# Fitting a minibinder to a helix end and loop of catechol-2,3-dioxygenase

The site on the target, catechol-2,3-dioxygenase from Inhella, posed a mixed chemical problem. Leucines at the end of a helix lay beside a loop carrying positive charges and exposed backbone. Nonpolar groups generally benefit from burial, whereas polar groups need new partners to replace the water they lose, and a binder had to deal with both at close quarters.

Target sequence: MTALPRFQAIDHLHVHVQNRAAATAWYAQALGLQIVQELAHWAEAPGGPLTLSDPAGVLHLALFERPGAGRLSTVALRVDAAGFSAWRRHLGALLGRMPKLSDHGESLSFYFNDPDGNSFEITCFEPAARAELD

Starting minibinder, 71 residues: GPSIIELLERGDHSPEVIRAARAFAKRTDDDAAWKLALRFLAEAGDERAAGIYLSQFPDDDLEEYLRRRRQ

Predicted structure:
């Protein structure tokens, strides 16, 4: 019996925004994302996306300017315990409140939206993250 | 004296209550209380608070809420 071929990665996520320039600035500030310059020409085509990525190439967003289109279902981004604490403080400053913690037993999470209501989760499976519950 | 929640509900936009509302918004871990503080600040003209409200509670109608409070 032949095994199925393997996926290499999740390549990107579609994100609907009202204004791509504003969203690009927000994602740079909030999540450290940068325009993928070699794909920037796609944004010049009608209906084409503007692609953003983190410096390590882990998270790729394709921003489409489609006001009123559906929002993301929550996308969960896994981080280690030190990252969990640091992301929570950073995003808390941005949003004006420390994001509330969700204790899923096996993991600890918090949630936030971008300015267009697209939903994200920062999640950590390392027990050390539970120090945030104090 | 009245609680912060009572002051937010009254819509008393004195500088003292606005300062208290900002401090309260930062520390609350209750979404209903956070919404109340953000709406209070939006009523007082805080555009940043209005923006946060709209993004974090996208299914709510902030403009309808503010309209009803002016009646």

All structures and outcomes here were computed, so each change in binding is a prediction rather than a measurement.

In the starting model, binder D31 formed salt bridges with target R97 and K100, and binder W34 lay against R97. From the binder's fourth helix, R48 hydrogen bonded to the target backbone at A93 and L94, I52 and Q56 met target L95, and S55 and Q56 bonded to target N113. Binder P58 and D59 reached target R71. Each mutant was made from the template, meaning the best design up to that point.

## 1. Positions 30, 31, 58 and 59

The mutations were D to E at position 30, D to P at position 31, P to F at position 58 and D to Y at position 59. Predicted binding was greatly reduced, and the starting design remained the template.

The mutant could not be placed reliably on the target. It lacked the acids that had paired with target R97, K100 and R71, and proline may also have disturbed the start of the third helix. These possible causes could not be separated.

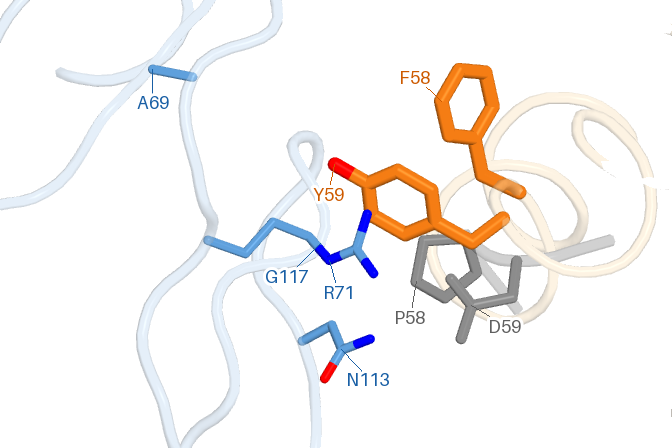
D to Y at position 59 and P to F at position 58, overlaid on the template pose near target R71, N113 and G117, with old side chains gray, new ones orange and target residues blue. Only one of the repeated predictions is pictured each time, with dashes for its possible hydrogen bonds; only those that persist from model to model count as bonds in the text.

## 2. Position 62

With L to F at position 62, predicted binding was improved, and this mutant became the template.

Neither side chain at this position in the fifth helix made a lasting contact with the target, so the contacts did not explain the gain. An effect on the binder's own packing was one possibility.

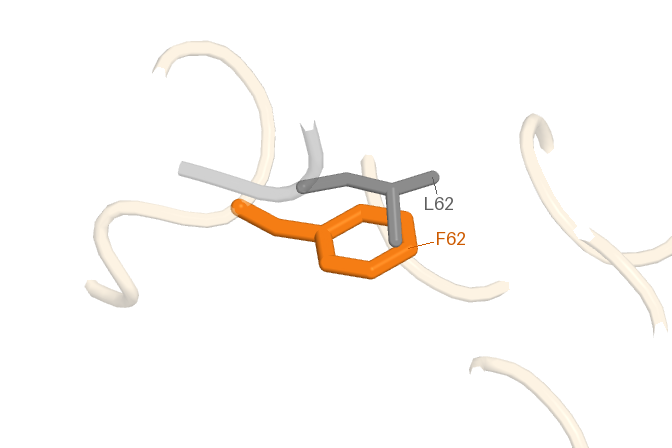
L to F at position 62, with no target residue near enough to be drawn.

## 3. Positions 55 and 60

S to F at position 55, together with D to P at position 60, was predicted to be highly advantageous. Both were carried forward.

Binder S55 had touched target P115 and bonded through its backbone to N113. F55 instead settled against target W26, Q29, L94 and L95, while position 60 stayed out of the interface. Binder W34 gained contact with L95, and binder D29 replaced D31 as the partner of K100. Binder R48 lost its bond to L94, and Q56 its contact with L95. Burial of the phenyl ring was a plausible explanation, although P60 could have helped by stiffening the start of the fifth helix.

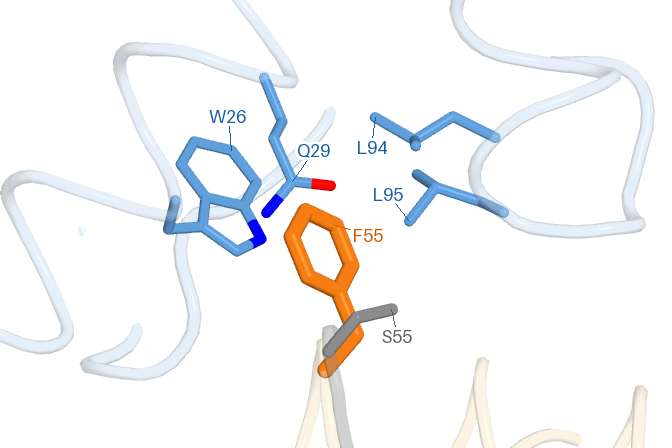
S to F at position 55 among target W26, Q29, L94 and L95, with the old binder overlaid on the new pose.

## 4. Position 55

F to H at position 55 was predicted to be severely damaging, so the template kept F55.

No dependable bound arrangement emerged. Histidine is also aromatic, but it is smaller and more polar, and it probably made a poor partner for target W26, L94 and L95.

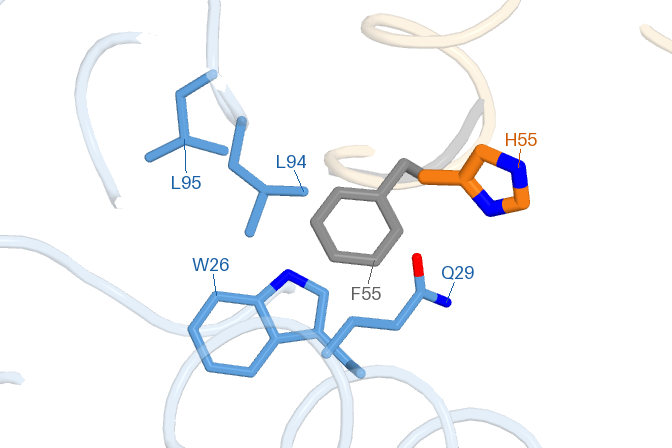
F to H at position 55, overlaid on the template pose beside target W26, Q29, L94 and L95.

## 5. Positions 5, 20, 23 and 28

This mutant combined I to V at position 5, A to R at position 20, A to E at position 23 and T to D at position 28. Predicted binding was improved, and all four entered the template.

The first three positions, in the first two helices, had no persistent target contact before or after. Loop residue T28 had bonded through its backbone to target R97. D28 formed a salt bridge with R97, bonded to the K100 backbone and lay along R97, P99 and K100. The backbone of binder R27 now bonded to R97, while binder D29 gave up its pairing with K100. An acid seemed well suited to this basic loop, though its contribution was not isolated.

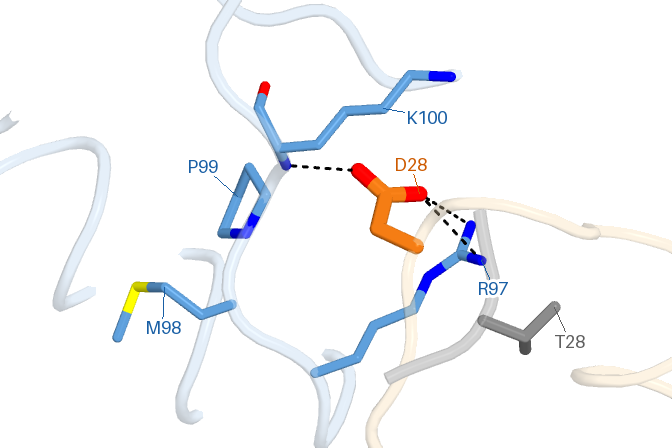
T to D at position 28, beside target R97, M98, P99 and K100.

## 6. Position 34

After W to D at position 34, predicted binding was sharply reduced, and the mutation was dropped.

From the third helix, W34 had rested against target L95 and R97 and hydrogen bonded to the L95 backbone. The mutant gave no trustworthy complex. Despite the nearby arginine, a short acid apparently could not replace the broad face and hydrogen bond donor of the indole.

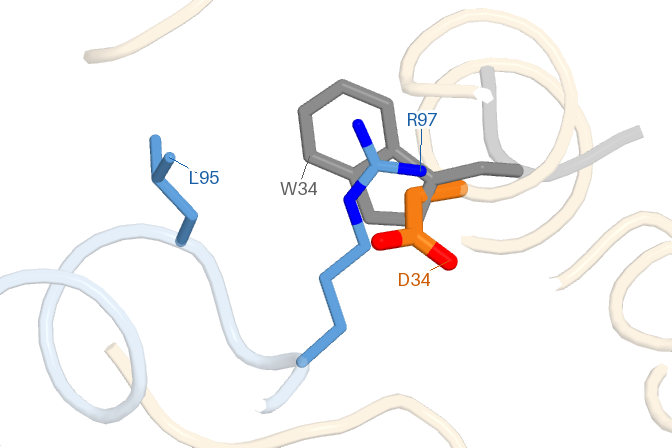
W to D at position 34, overlaid on the template pose near target L95 and R97.

## 7. Positions 31 and 55

D to Y at position 31 was paired with F to R at position 55. The pair was predicted to be very damaging and was not kept.

The binder's placement became uncertain. Tyrosine could not reproduce the salt bridge from D31 to target R97, and arginine brought a charge to the largely nonpolar patch around target W26. Either could have contributed.

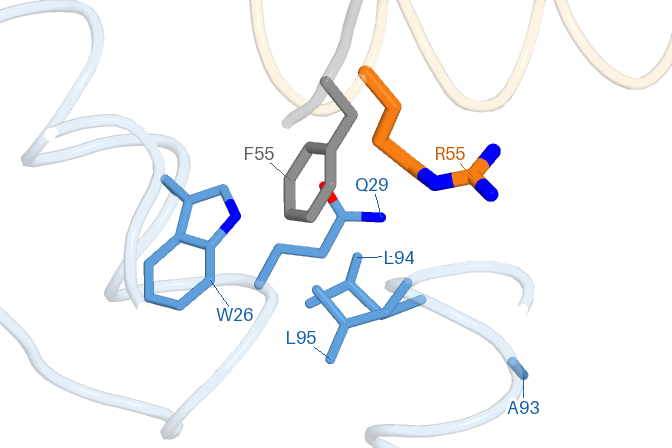
F to R at position 55, with target W26, Q29, A93, L94 and L95.

## 8. Position 29

D to L at position 29 left predicted binding much reduced, and the template stood.

D29 had only grazed target K100. L29 made a backbone hydrogen bond to target R97, but the binder shifted, and its D28 lost the salt bridge to R97 and its close fit against R97 and P99. A residue with little contact of its own may thus have helped position its neighbor.

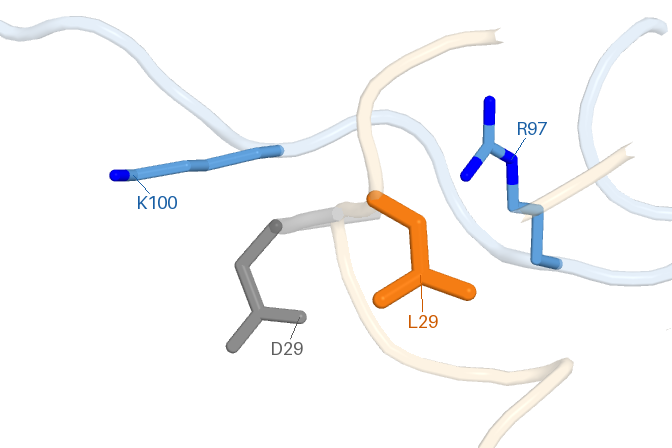
D to L at position 29, near target R97 and K100.

## 9. Positions 28, 29, 34 and 52

The mutant carried D to N at position 28, D to M at position 29, W to E at position 34 and I to V at position 52. Predicted binding was greatly reduced, and none was retained.

No reliable binding mode was found. The set removed the charge at position 28 that paired with target R97, took away the indole and shortened a side chain touching target L95. The result agreed with the single mutants at positions 29 and 34 without singling out a cause.

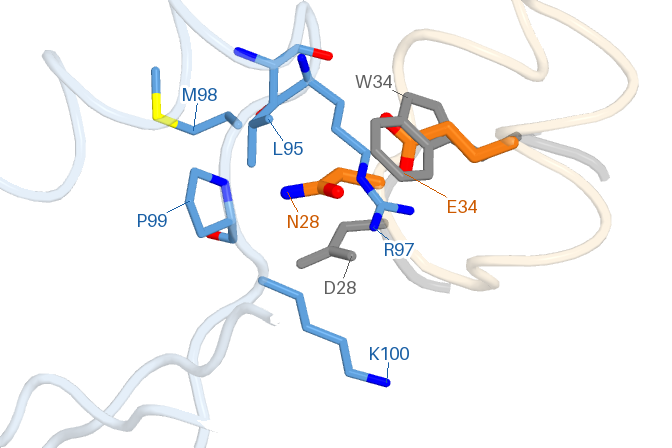
D to N at position 28 and W to E at position 34, overlaid on the template pose near target L95, R97, P99 and K100.

## 10. Position 30

On its own, D to P at position 30 was predicted to be strongly damaging. The template kept D30.

That residue had only brushed target R97, yet the mutant had no well-defined position on the target. Direct contacts explained little. Proline may have bent the loop between binder D28 and D31 unfavorably, or the lost negative charge may have mattered.

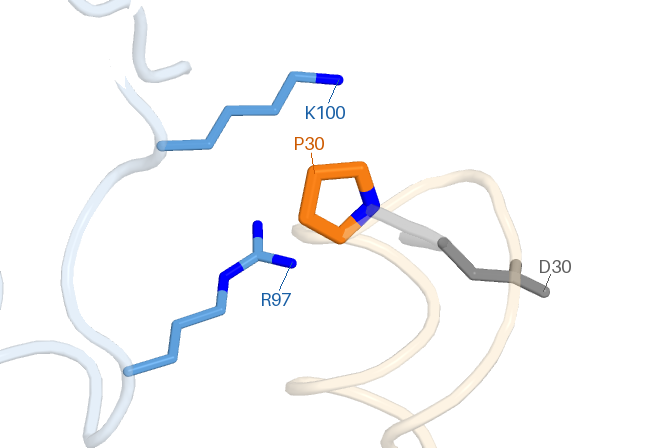
D to P at position 30, overlaid on the template pose near target R97 and K100.

## 11. Positions 28, 30, 55 and 58

D to S at position 28, D to L at position 30, F to Y at position 55 and P to N at position 58 came together. Predicted binding was steeply reduced, and the set was discarded.

The complex could not be modelled with confidence. Acids near target R97 were gone, the ring facing target W26 carried a hydroxyl, and the proline against target P115 was replaced. Their individual effects remained unknown.

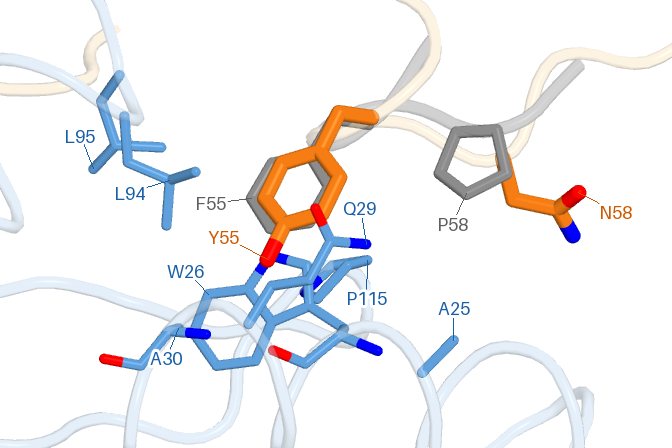
F to Y at position 55 and P to N at position 58, overlaid on the template pose near target W26, Q29, L94, L95 and P115.

## 12. Positions 26 and 55

Combining K to Q at position 26 with F to S at position 55 was predicted to be highly damaging. Neither was adopted.

Binder K26 had made only glancing contact with target G96, R97 and M98, whereas F55 had covered the patch around target W26. No convincing pose remained. Loss of the ring seemed the likelier cause, although K26 could not be ruled out.

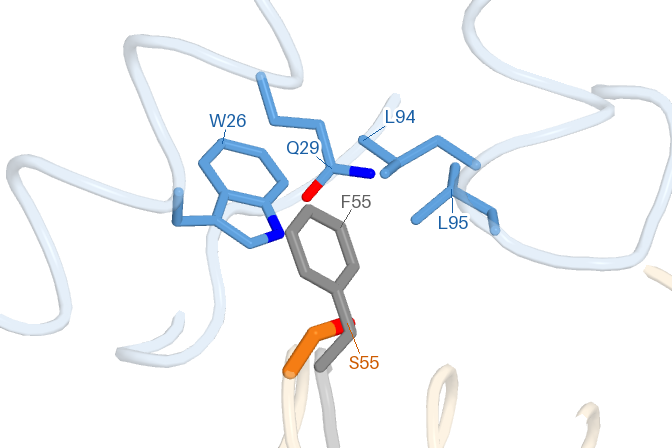
F to S at position 55, with target W26, Q29, L94 and L95.

## 13. Position 28

For D to K at position 28, predicted binding was greatly reduced, and D28 stayed.

The aspartate had paired with target R97 and bonded to the K100 backbone, and the lysine mutant found no secure placement. A positive charge was probably repelled by this basic loop.

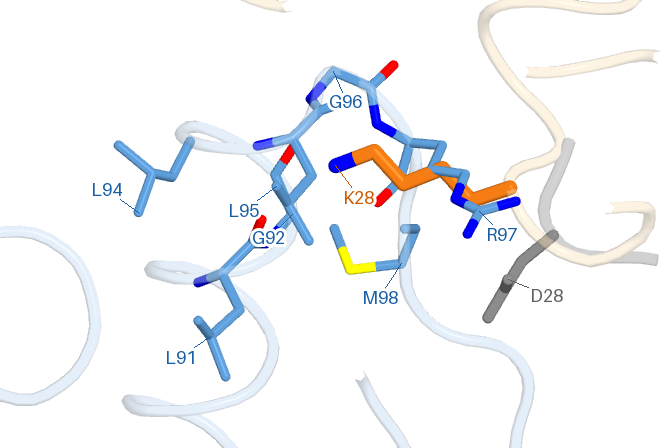
D to K at position 28, overlaid on the template pose near target L95, G96, R97 and M98.

## 14. Position 55

F to R at position 55, now made alone, was predicted to be severely damaging and was set aside.

The model gave no credible complex, so this mutation was harmful even with binder D31 intact. Burying a charged group against target W26, L94 and L95 presumably carried too high a cost in lost hydration.

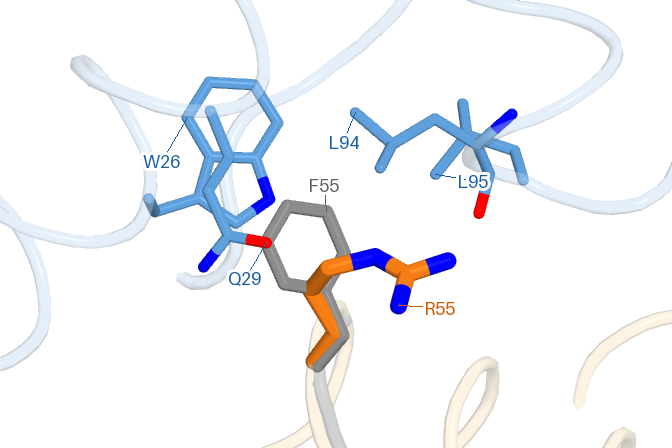
F to R at position 55, overlaid on the template pose among target W26, Q29, L94 and L95.

## 15. Positions 25, 27, 31 and 52

The mutations were A to S at position 25, R to E at position 27, D to G at position 31 and I to M at position 52. Predicted binding was much reduced, leaving the template as it was.

S25, like alanine, only skimmed target G96 and R97. E27 lost the backbone bond to R97, G31 lost the salt bridge to it, and M52 met target G96 instead of L95. Binder D28 also loosened against R97 and P99, and binder R48 lost its bond to target A93. The damage appeared to be spread across the interface.

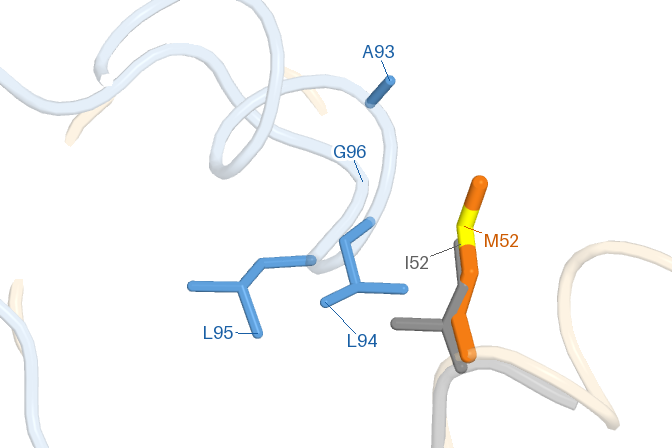
I to M at position 52, with target A93, L94, L95 and G96.

## 16. Positions 25 and 30

A to M at position 25 with D to Y at position 30 was predicted to be very damaging, and both were dropped.

The original residues had sat at the fringe of the interface near target R97, and the mutant could not be positioned reliably. Larger side chains may have crowded the target loop, but the old contacts offered little explanation.

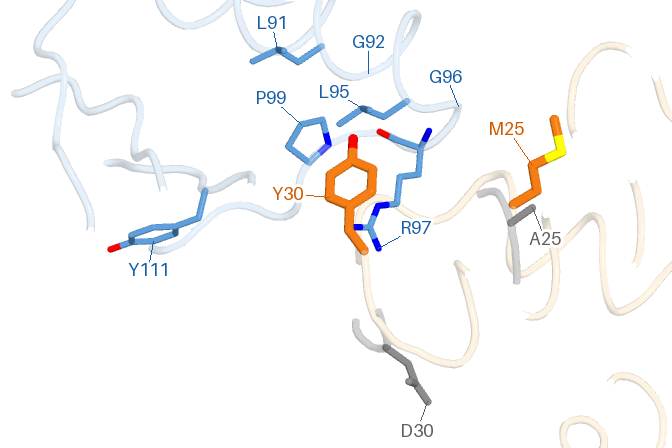
A to M at position 25 and D to Y at position 30, overlaid on the template pose near target L95, G96, R97 and P99.

## 17. Position 25

With A to N at position 25, predicted binding was sharply reduced. The template kept its alanine.

N25, in the second helix, turned a marginal contact into a hydrogen bond to the backbone of target G96. However, binder R27 lost its bond to target R97, and binder D28 lost contact with target P99. The larger residue seemed to gain its bond at the expense of the neighboring loop's fit.

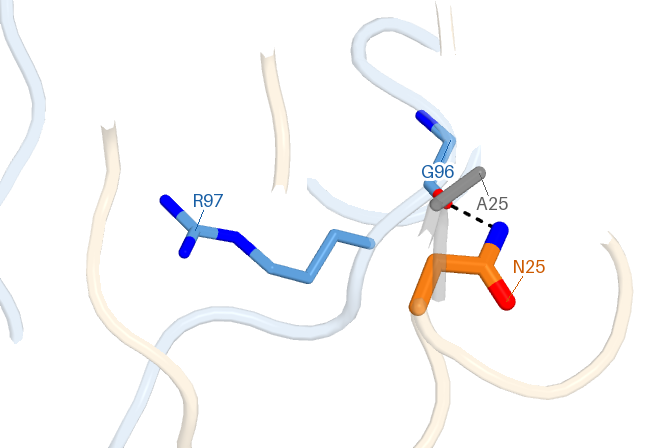
A to N at position 25, beside target G96 and R97.

## 18. Position 56

Q to E at position 56 was predicted to be strongly damaging and was not carried forward.

Q56 had hydrogen bonded to target W26 and the N113 backbone, and with glutamate the bound arrangement was uncertain. Glutamate has nearly the same shape but cannot donate a hydrogen bond, so it may have left an unpaired charge facing a backbone carbonyl.

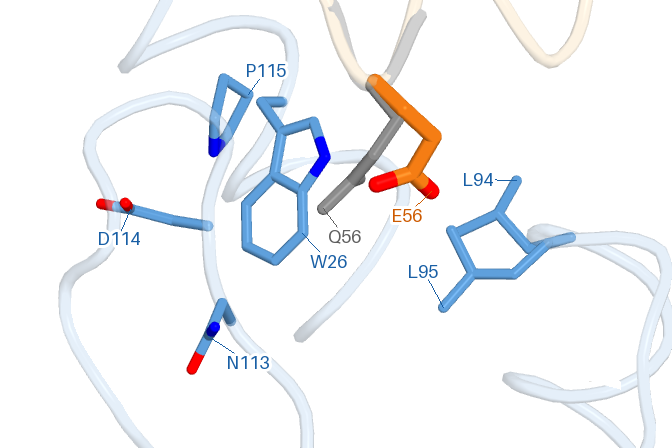
Q to E at position 56, overlaid on the template pose near target W26, N113, D114 and P115.

## 19. Positions 25 and 55

A to M at position 25 accompanied F to Y at position 55. Predicted binding was greatly reduced, and the template was retained.

Y55 kept the ring's contacts and added hydrogen bonds to target W26 and to the target backbone at W26 and A30. M25 remained peripheral, but binder D28 lost its salt bridge to target R97 and its fit against R97 and P99. Either bulk at position 25 or the new hydroxyl could have displaced the binder loop.

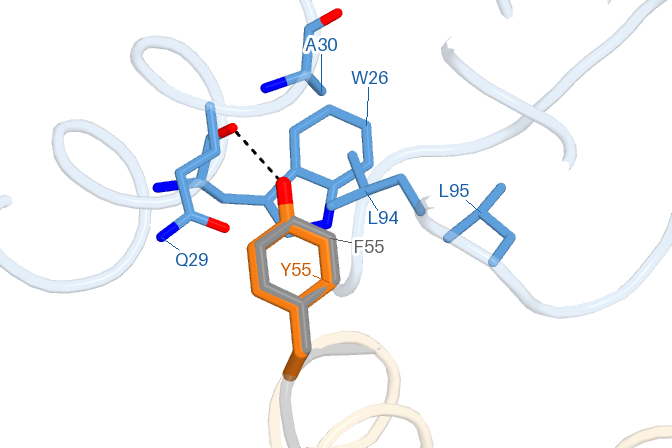
F to Y at position 55, with target W26, Q29, A30, L94 and L95.

## The best design

Mutant 5 was the best overall, with a confidently modelled interface and predicted binding greatly improved over the start. It had accumulated V5, R20, E23, D28, F55, P60 and F62.

Final sequence: GPSIVELLERGDHSPEVIRRAREFAKRDDDDAAWKLALRFLAEAGDERAAGIYLFQFPDPDFEEYLRRRRQ

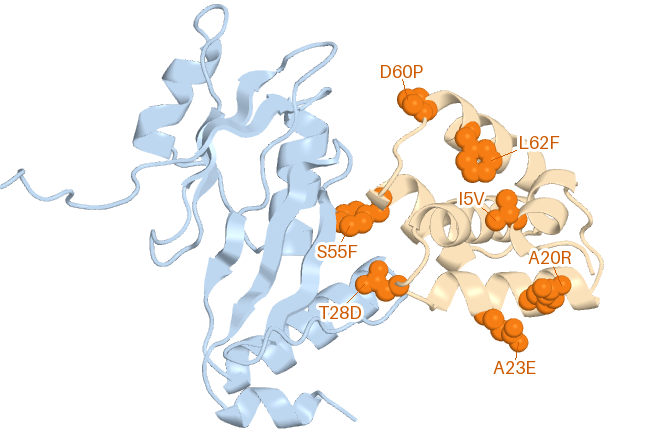
The whole final complex, with the target pale blue, the binder pale orange and side chains that differ from the start as orange spheres.

## What this target wants from a binder

The predictions favored a nonpolar aromatic ring at binder position 55, set against target W26, Q29, L94 and L95. Histidine and arginine there were each predicted to be damaging, while tyrosine and a return to serine fared poorly alongside other mutations. Position 34 favored tryptophan over an acid for spanning target L95 and R97, and position 56 favored a neutral amide able to donate a hydrogen bond.

Opposite target R97 and K100, the predictions favored an acidic stretch, with binder D28 and D31 forming salt bridges to R97 and D29 and D30 apparently in support. Binder R27, R48, I52 and P58 completed the interface, although neither they nor D31 were varied alone.

The predictions argued against positive charge at position 28, leucine at 29, proline at 30 and, probably, anything larger than alanine at 25. Mutants that gained hydrogen bonds while loosening D28 still fared far worse, so the favored design kept the nonpolar patch covered and the acidic loop seated at the same time.